The binder, a nanobody, covers a patch of acylphosphatase made up of part of a helix, a strand and nearby loops, including the tail of the chain.

Target sequence: MKRRVHVLVYGRVQGVFFRDFTRRQAHRFGVKGWVRNLMDGSVEIMAEGDEENLKLFLDEVRKGPPLAVVEKLDVEWMDFKGEFLDFRITF

Starting nanobody: QVQLVESGGGSVQAGGSLRLSCAASGSTSSIAVTGWYRQAPGKQRELVAAIDENGDTNYADFVKGRFTISRDNAKNTVYLQMNSLKPEDTAVYYCKALSLGRNPYVDALDYWGQGTQVTVSS

Modelled complex:
Amino acid sequence: MKRRVHVLVYGRVQGVFFRDFTRRQAHRFGVKGWVRNLMDGSVEIMAEGDEENLKLFLDEVRKGPPLAVVEKLDVEWMDFKGEFLDFRITF
Amino acid sequence: QVQLVESGGGSVQAGGSLRLSCAASGSTSSIAVTGWYRQAPGKQRELVAAIDENGDTNYADFVKGRFTISRDNAKNTVYLQMNSLKPEDTAVYYCKALSLGRNPYVDALDYWGQGTQVTVSS
């Protein structure tokens, strides 16, 4: 079943290759969407894909890359829109 | 390295128009997104508009069709056409560029311009 998820990632998550890490995990699990740094120091993700693959993707986001310290994930599950063709780093 | 230079700011009466320019130099082929942020006194810097390498645009809700972002690839310049200006648009406007390396192990890099003041009087 295809789903959509909005994620806010808090902690030491900017300047640690988090956006690049997220894009690599998205490609690995066939997830489409985007990732960006927010002005408050958090990372925001919007992602679509198969629910099972999104869960695996989120498991990796929760771990983060080696230099990151992920303190909190706010996850909101949503209906699939089919909005995305790839996974991009943006602002 | 990327350098961004804004121009086109100034003072204008409410209802007026201004066109901001952001000229990019240096390693410009790696720029994936260019856009504008603004910061009014005592407020957080906020996204106004962005344009990516494919020409896709994104606008903040408060723009409401009043501003248009565009790009001239020959000049490596991004423009913000600001119409129907209101006093609440008064802010310093910053150009931002997101640079992406071709190497998947290179972090994304954010570049900022120095800012240009826009003042809208009633």
């Amino acid at each position: 079943m295809k789903r959509r998820v909005h994620v806010l990632v808090y902690g030491r998550v900017q300047g640690v290759f988090f956006r690049d890490f997220t894009r690599r995990q998205a490609h690995r699990f066939g997830v489409k969407g985007w990732v960006r740094n927010l002005m408050d120091g958090s990372v925001e993700i919007m992602a679509e894909g198969d629910e099972e693959n999104l869960k695996l993707f989120l498991d990796e986001v929760r771990k983060g890359p080696p230099l990151a310290v992920v303190e909190k994930l706010d996850v909101e599950w949503m209906d699939f829109k089919g909005e995305f063709l790839d996974f991009r780093i943006t602002f | 390295q990327v350098q961004l230079v804004e121009s086109g700011g100034g003072s204008v009466q409410a209802g007026g128009s201004l066109r901001l320019s952001c000229a990019a130099s240096g390693s410009t082929s790696s720029i994936a997104v260019t856009g504008w942020y603004r910061q009014a006194p005592g407020k957080q810097r906020e996204l106004v508009a962005a344009i990516d390498e494919n020409g896709d645009t994104n606008y903040a809700d408060f723009v409401k069709g009043r501003f248009t972002i565009s790009r001239d690839n020959a000049k490596n310049t991004v423009y913000l056409q600001m119409n129907s200006l209101k006093p609440e648009d008064t802010a310093v406007y910053y150009c931002k560029a997101l640079s992406l390396g071709r190497n998947p192990y290179v972090d994304a890099l954010d570049y900022w311009g120095q800012g240009t003041q826009v003042t809208v009087s009633s």

Residues are numbered sequentially along each chain, not by an antibody scheme. Every structure and outcome here is a computed view of the interface, not a laboratory measurement.

At the start, the nanobody's framework rests on the target's Met39 and Phe91, CDR1 and CDR2 also touch Phe91, and CDR2 pairs with Arg88. CDR3 stretches from the target's tail to Phe17, Arg19 and Asp20. Each mutant carries one change and is compared with the parent, the best design so far.

## Isoleucine at 110

Q: How does the mutant with isoleucine in place of Asp110 compare with the parent in predicted affinity?

A: It falls short. In the parent, this CDR3 aspartate forms a salt bridge with the target's Arg19. Isoleucine has no charge to offer the arginine, which probably explains why the mutant cannot be placed reliably on the target. The parent stays.

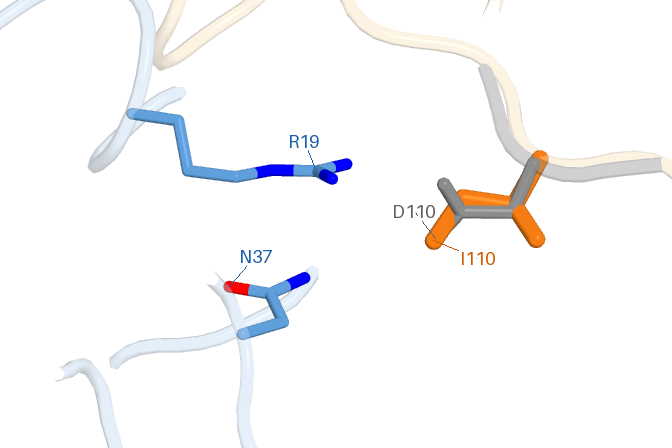
Isoleucine (orange) in place of Asp110 (gray), laid onto the parent's pose, with the target's Arg19 and Asn37 in blue. Here and below, any dashes link polar atoms that lie close in one sampled model; some don't hold up in repeat predictions, and the text doesn't count them.

## Valine at 96

Q: Should I expect valine in place of Lys96 to boost binding?

A: No, expect a decline, so the change is dropped. Lys96, at the base of CDR3, packs against the target's Phe91, and with valine the docking becomes uncertain. Lysine's long chain can lie along an aromatic ring, and valine may be too short to do so.

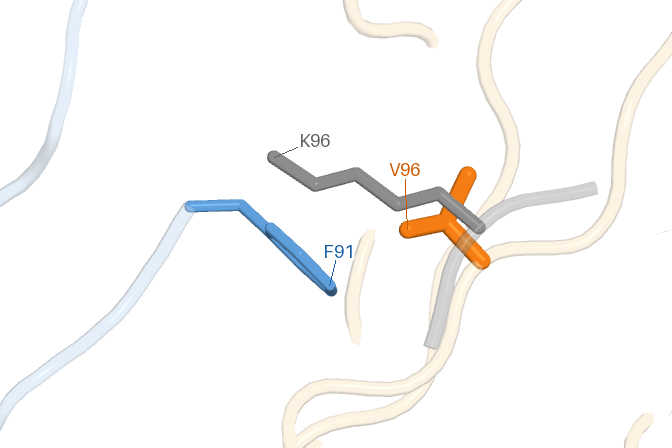
Valine in place of Lys96, with the target's Phe91.

## Asparagine at 98

Q: Could asparagine in place of Leu98 weaken the interaction?

A: Yes, it is predicted to, and leucine is retained. This CDR3 residue nestles against the target's Ile89, Thr90 and Phe91, whereas the mutant has no dependable binding mode. A polar amide is probably a poor substitute on this largely nonpolar surface.

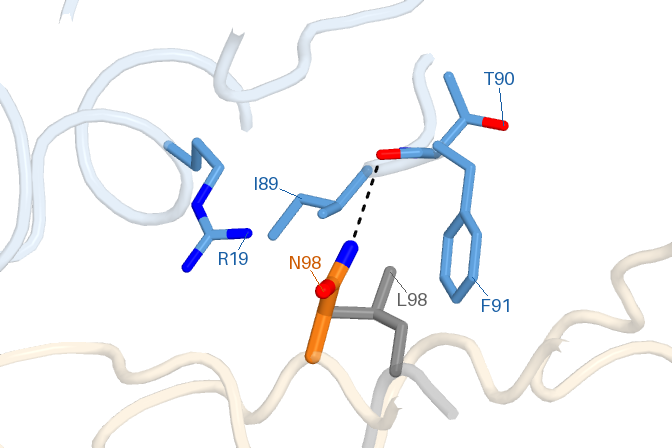
Asparagine in place of Leu98, with the target's Arg19, Ile89, Thr90 and Phe91.

## Tryptophan at 34

Q: How does tryptophan in place of Thr34 measure up to the parent?

A: Its predicted affinity matches the parent's closely. Either side chain at this CDR1 position only grazes the target's Phe91. The binder's Tyr37 loses its contact with Phe91, and Leu98 its contact with Thr90, at no evident cost. The extra bulk brings no gain and is not adopted.

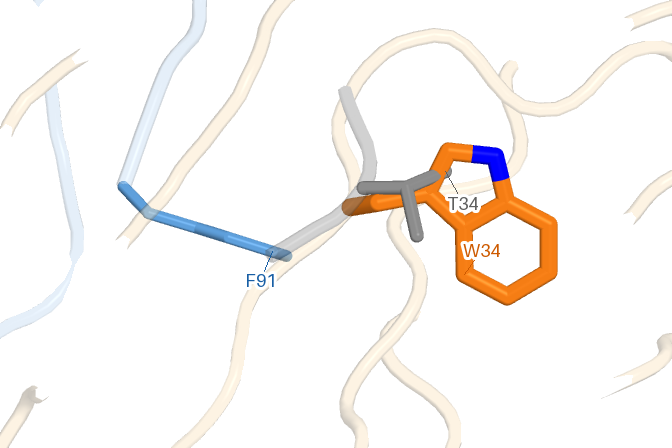
Tryptophan in place of Thr34, with the target's Phe91.

## Threonine at 104

Q: Should I expect tighter binding from threonine in place of Pro104?

A: No, expect about the same. The CDR3 proline only brushes the target's Asp20, and threonine makes no lasting contact. Neither that touch nor proline's rigidity seems to count for much, and the parent is unchanged.

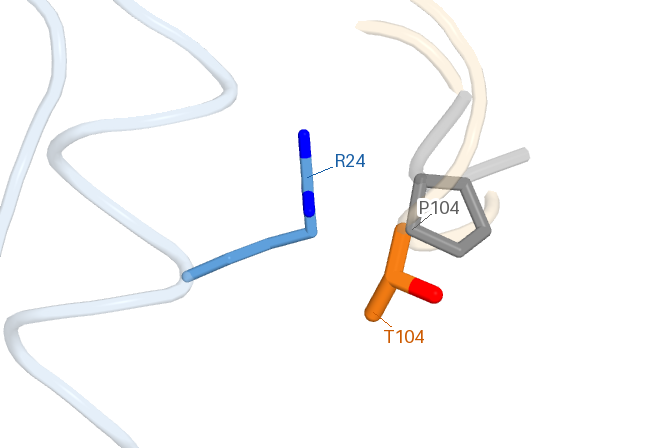
Threonine in place of Pro104, with the target's Arg24.

## Isoleucine at 106

Q: Could isoleucine in place of Val106 loosen the complex?

A: Unlikely; predicted binding stays similar, and the parent stands. This CDR3 valine skims the target's Asp20, and isoleucine skims both Asp20 and Phe17. The binder's Asp107 no longer sits close to the like charge of Asp20, but no net benefit follows. A slightly larger branched side chain seems to add little at this edge.

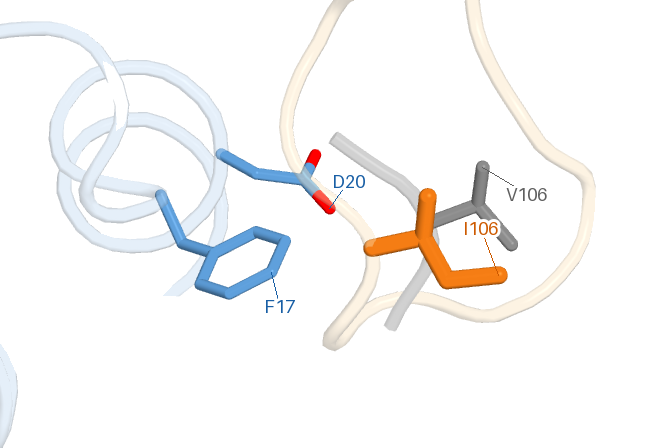
Isoleucine in place of Val106, with the target's Phe17 and Asp20.

## Lysine at 33

Q: How does the mutant with lysine in place of Val33 compare in affinity?

A: It is predicted to outperform the parent by a wide margin, and becomes the new parent. Valine at this CDR1 position simply packs against the target's Phe91. Lysine keeps that packing and adds hydrogen bonds to Thr90 and the backbone of Phe91. Because Phe91 ends the chain as modelled, its terminal carboxylate may also welcome a positive charge.

Elsewhere, the binder's Asp107 gains packing against the target's Asp20, while Asp52 and Asp56 in CDR2 lose their salt bridges to Arg88. The new grip on the tail apparently outweighs that loss.

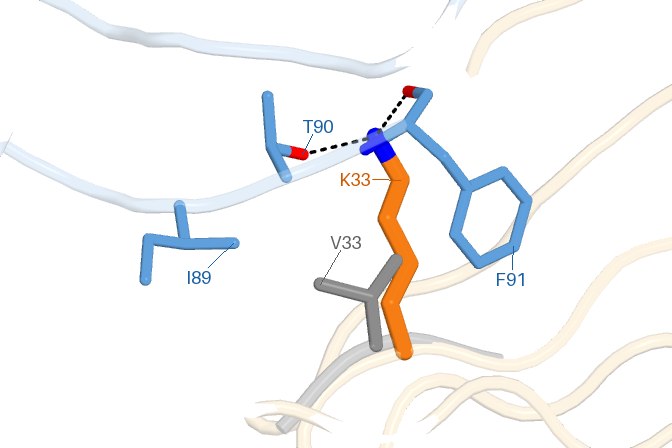
Lysine in place of Val33, with the target's Ile89, Thr90 and Phe91.

## Tryptophan at 110

Q: Should I expect tryptophan in place of Asp110 to improve binding?

A: No, expect a steep decline; aspartate stays. The salt bridge to the target's Arg19 is no longer possible, and no trustworthy arrangement of the complex emerges. Tryptophan can stack against arginine in principle, but here it does not appear to replace the negative charge.

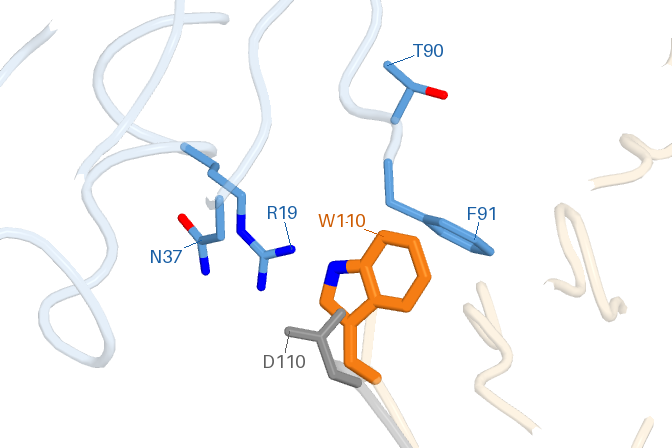
Tryptophan in place of Asp110, laid onto the parent's pose, with the target's Arg19, Asn37, Thr90 and Phe91.

## Lysine at 107

Q: Could lysine in place of Asp107 weaken binding?

A: Yes, it is predicted to weaken it greatly, and is discarded. In the parent, this CDR3 aspartate packs against the target's Phe17 and Asp20, close to the latter's negative charge. Reversing the charge might seem helpful, yet the mutant's placement becomes doubtful. The contacts do not explain this, though a short side chain may fit the spot better than a long one.

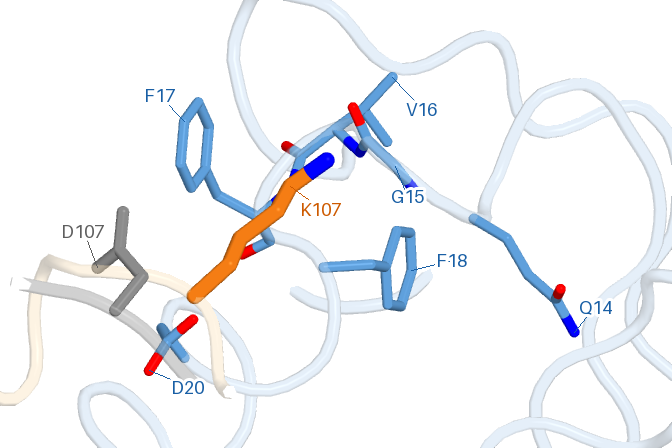
Lysine in place of Asp107, laid onto the parent's pose, with the target's Gln14 through Phe18 and Asp20.

## Glycine at 106

Q: Where does glycine in place of Val106 stand against the parent?

A: It comes out ahead in predicted affinity and is carried forward with Lys33. In the current parent, Val106 has no consistent contact with the target. Glycine lightly touches the target's Asp20, while the binder's Asp107 stops packing against that residue. These small shifts do not account for the gain. Glycine may let CDR3 adopt a backbone shape that branched valine and isoleucine both resist.

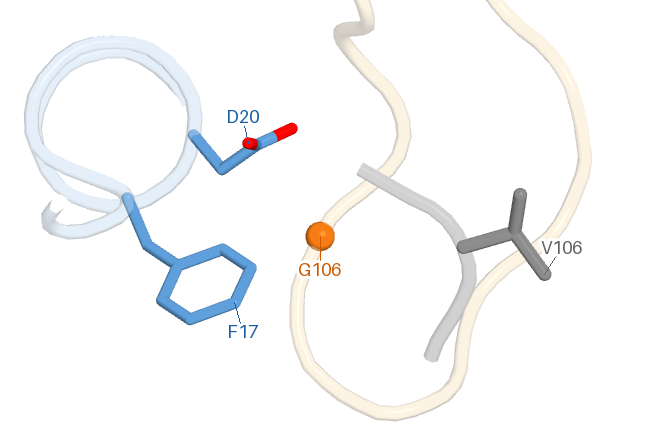
Glycine in place of Val106, with the parent laid onto the new pose near the target's Phe17 and Asp20.

## Isoleucine at 98

Q: Should I expect a boost from isoleucine in place of Leu98?

A: No, expect much weaker binding, so leucine remains. Leucine sits against the target's Ile89, Thr90 and Phe91, but its isomer yields no convincing complex. Isoleucine is just as nonpolar and branches closer to the backbone. Together with the asparagine result, this suggests that the site needs leucine's shape as well as its hydrophobicity.

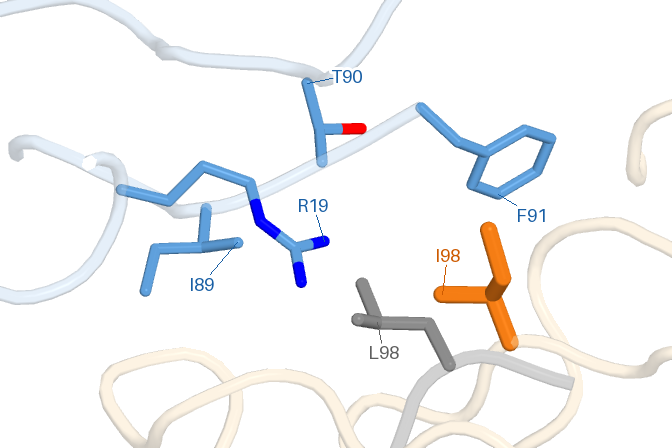
Isoleucine in place of Leu98, with the target's Arg19, Ile89, Thr90 and Phe91.

## Valine at 33

Q: Could valine in place of Lys33 weaken the interaction?

A: Yes, a large loss is predicted, and lysine is kept. Valine still packs against the target's Phe91 but cannot make the hydrogen bonds to Thr90 and the Phe91 backbone. Lysine is therefore favored with either valine or glycine at the binder's position 106, which points to those bonds as the source of its advantage.

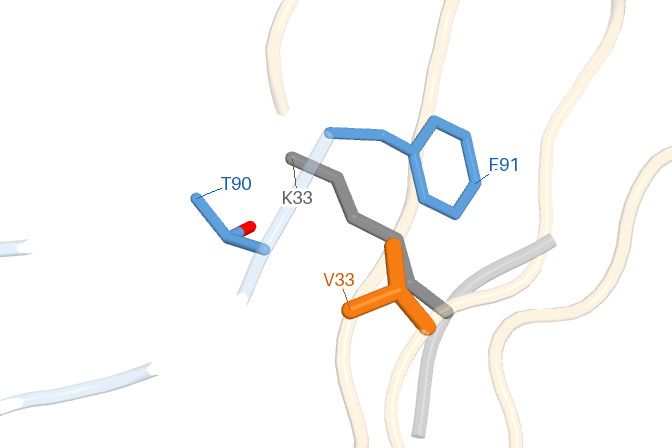
Valine in place of Lys33, with the target's Thr90 and Phe91.

## Glutamate at 52

Q: How does glutamate in place of Asp52 compare with the parent?

A: The two are closely matched in predicted affinity, so the parent stays. This CDR2 aspartate now has no stable partner on the target, and the longer glutamate reaches Arg88 to form a salt bridge. Exposed ion pairs often add little, since water already solvates both charges well, and that may be the case here.

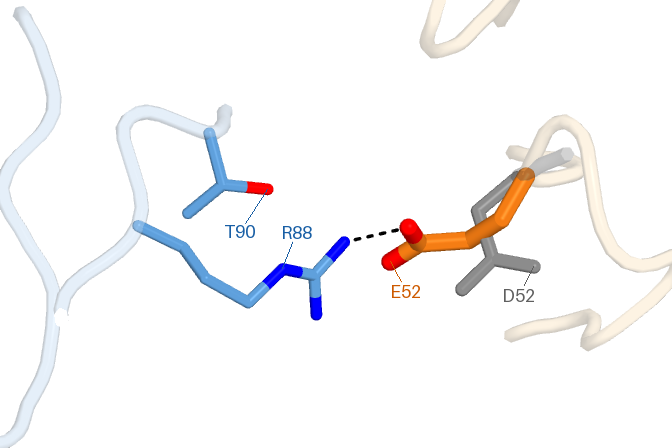
Glutamate in place of Asp52, with the target's Arg88 and Thr90.

## Tyrosine at 107

Q: Should I expect tyrosine in place of Asp107 to strengthen binding?

A: No, expect a sharp drop; the change is set aside. Asp107 lies near the charge of the target's Asp20 and hydrogen-bonds to it through its own backbone. Tyrosine holds no steady contact, and the nanobody shifts on the target. The binder's Lys33 loses its bond to the Phe91 backbone, Leu47 leaves Phe91, and Trp112 leaves Met39. As with lysine, a larger side chain may unseat this part of CDR3.

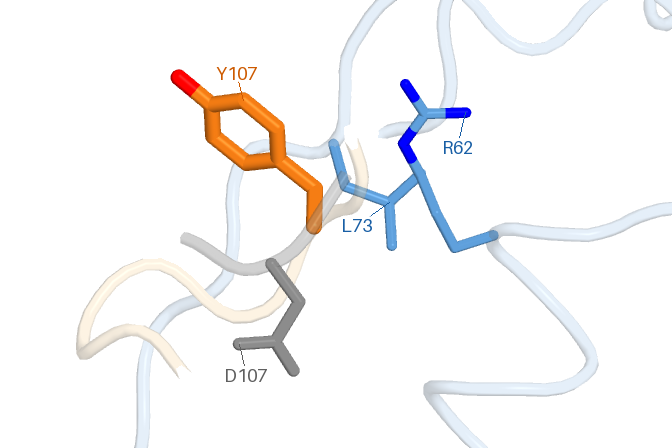
Tyrosine in place of Asp107, with the parent laid onto the new pose and the target's Arg62 and Leu73 drawn.

## Glutamine at 110

Q: Could glutamine in place of Asp110 loosen the binder's hold?

A: Yes, the predicted hold is far weaker, and aspartate is retained. Glutamine can hydrogen-bond but cannot form aspartate's salt bridge with the target's Arg19, and the mutant's position is left unresolved. Aliphatic, aromatic and neutral polar replacements all fare worse, so the charge itself probably matters.

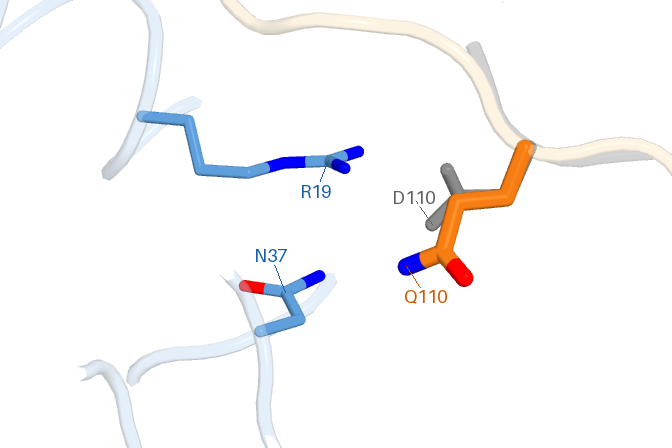
Glutamine in place of Asp110, laid onto the parent's pose, with the target's Arg19 and Asn37.

## Glutamate at 100

Q: How does the mutant with glutamate in place of Leu100 compare in affinity?

A: It is predicted to fall far short of the parent, which stays. This CDR3 leucine rests on the target's Ile89, and with glutamate no clear docking is found. A carboxylate is costly to strip of water, and probably gains nothing in return from a hydrocarbon neighbor.

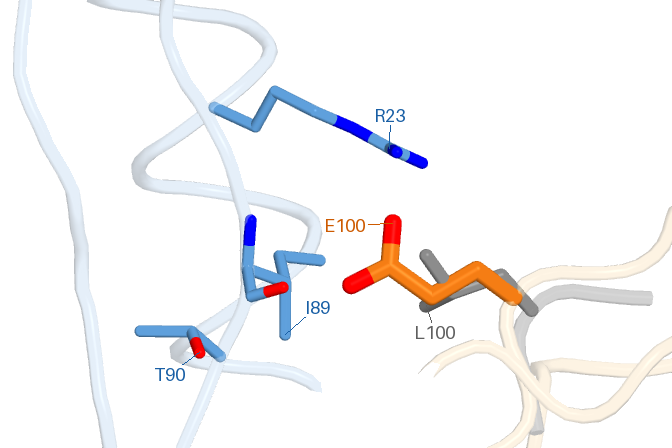
Glutamate in place of Leu100, laid onto the parent's pose, with the target's Arg23, Ile89 and Thr90.

## Lysine at 108

Q: Should I expect lysine in place of Ala108 to boost binding?

A: No, expect a large decline, so alanine stays. This CDR3 residue packs against the target's Ile89 while its backbone hydrogen-bonds to Asp20. The lysine mutant cannot be positioned with any assurance. A long, charged side chain may crowd a space suited to a methyl group, and the target's nearby Arg19 could repel it.

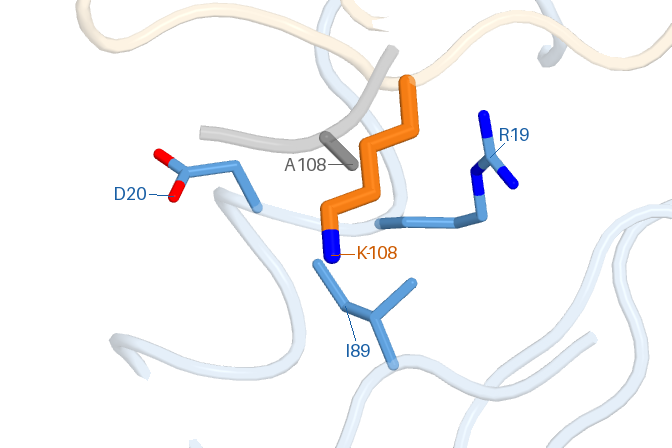
Lysine in place of Ala108, with the target's Arg19, Asp20 and Ile89.

## The resulting design

The best design carries lysine in place of Val33 and glycine in place of Val106. Its interface is modelled with confidence, and it is predicted to bind far better than the starting nanobody.

Final nanobody: QVQLVESGGGSVQAGGSLRLSCAASGSTSSIAKTGWYRQAPGKQRELVAAIDENGDTNYADFVKGRFTISRDNAKNTVYLQMNSLKPEDTAVYYCKALSLGRNPYGDALDYWGQGTQVTVSS

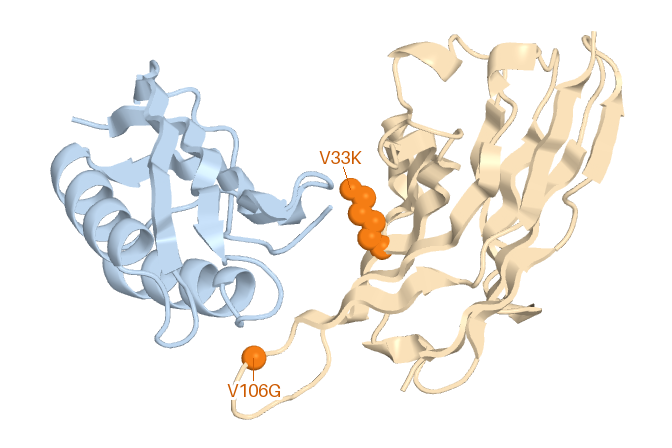
The whole final complex, with the target in pale blue, the binder in pale orange and the changed positions, Lys33 and Gly106, as orange spheres.

## What this target wants

The predictions favor a close grip on the target's tail, from Ile89 to Phe91. On the binder, that means a long hydrogen-bond donor at 33, as lysine provides, together with lysine at 96 and leucines at 98 and 100. The binder's Tyr37, Leu47 and Ala50 also surround Phe91, and Tyr37, Arg45 and Trp112 cover Met39, though these positions are untested.

At the helix, the predictions favor a negative charge at the binder's position 110 to meet the target's Arg19. They also favor the compact Asp107 and Ala108, whose backbones bond to the target's Asp20, with glycine just before them at 106.

The changes to avoid are neutralizing Asp110, enlarging 107 or 108, shortening 33 or 96, making 98 or 100 polar, and even exchanging Leu98 for its isomer. The changes tried at 34 and 104, and a salt bridge from position 52 to the target's Arg88, make little predicted difference.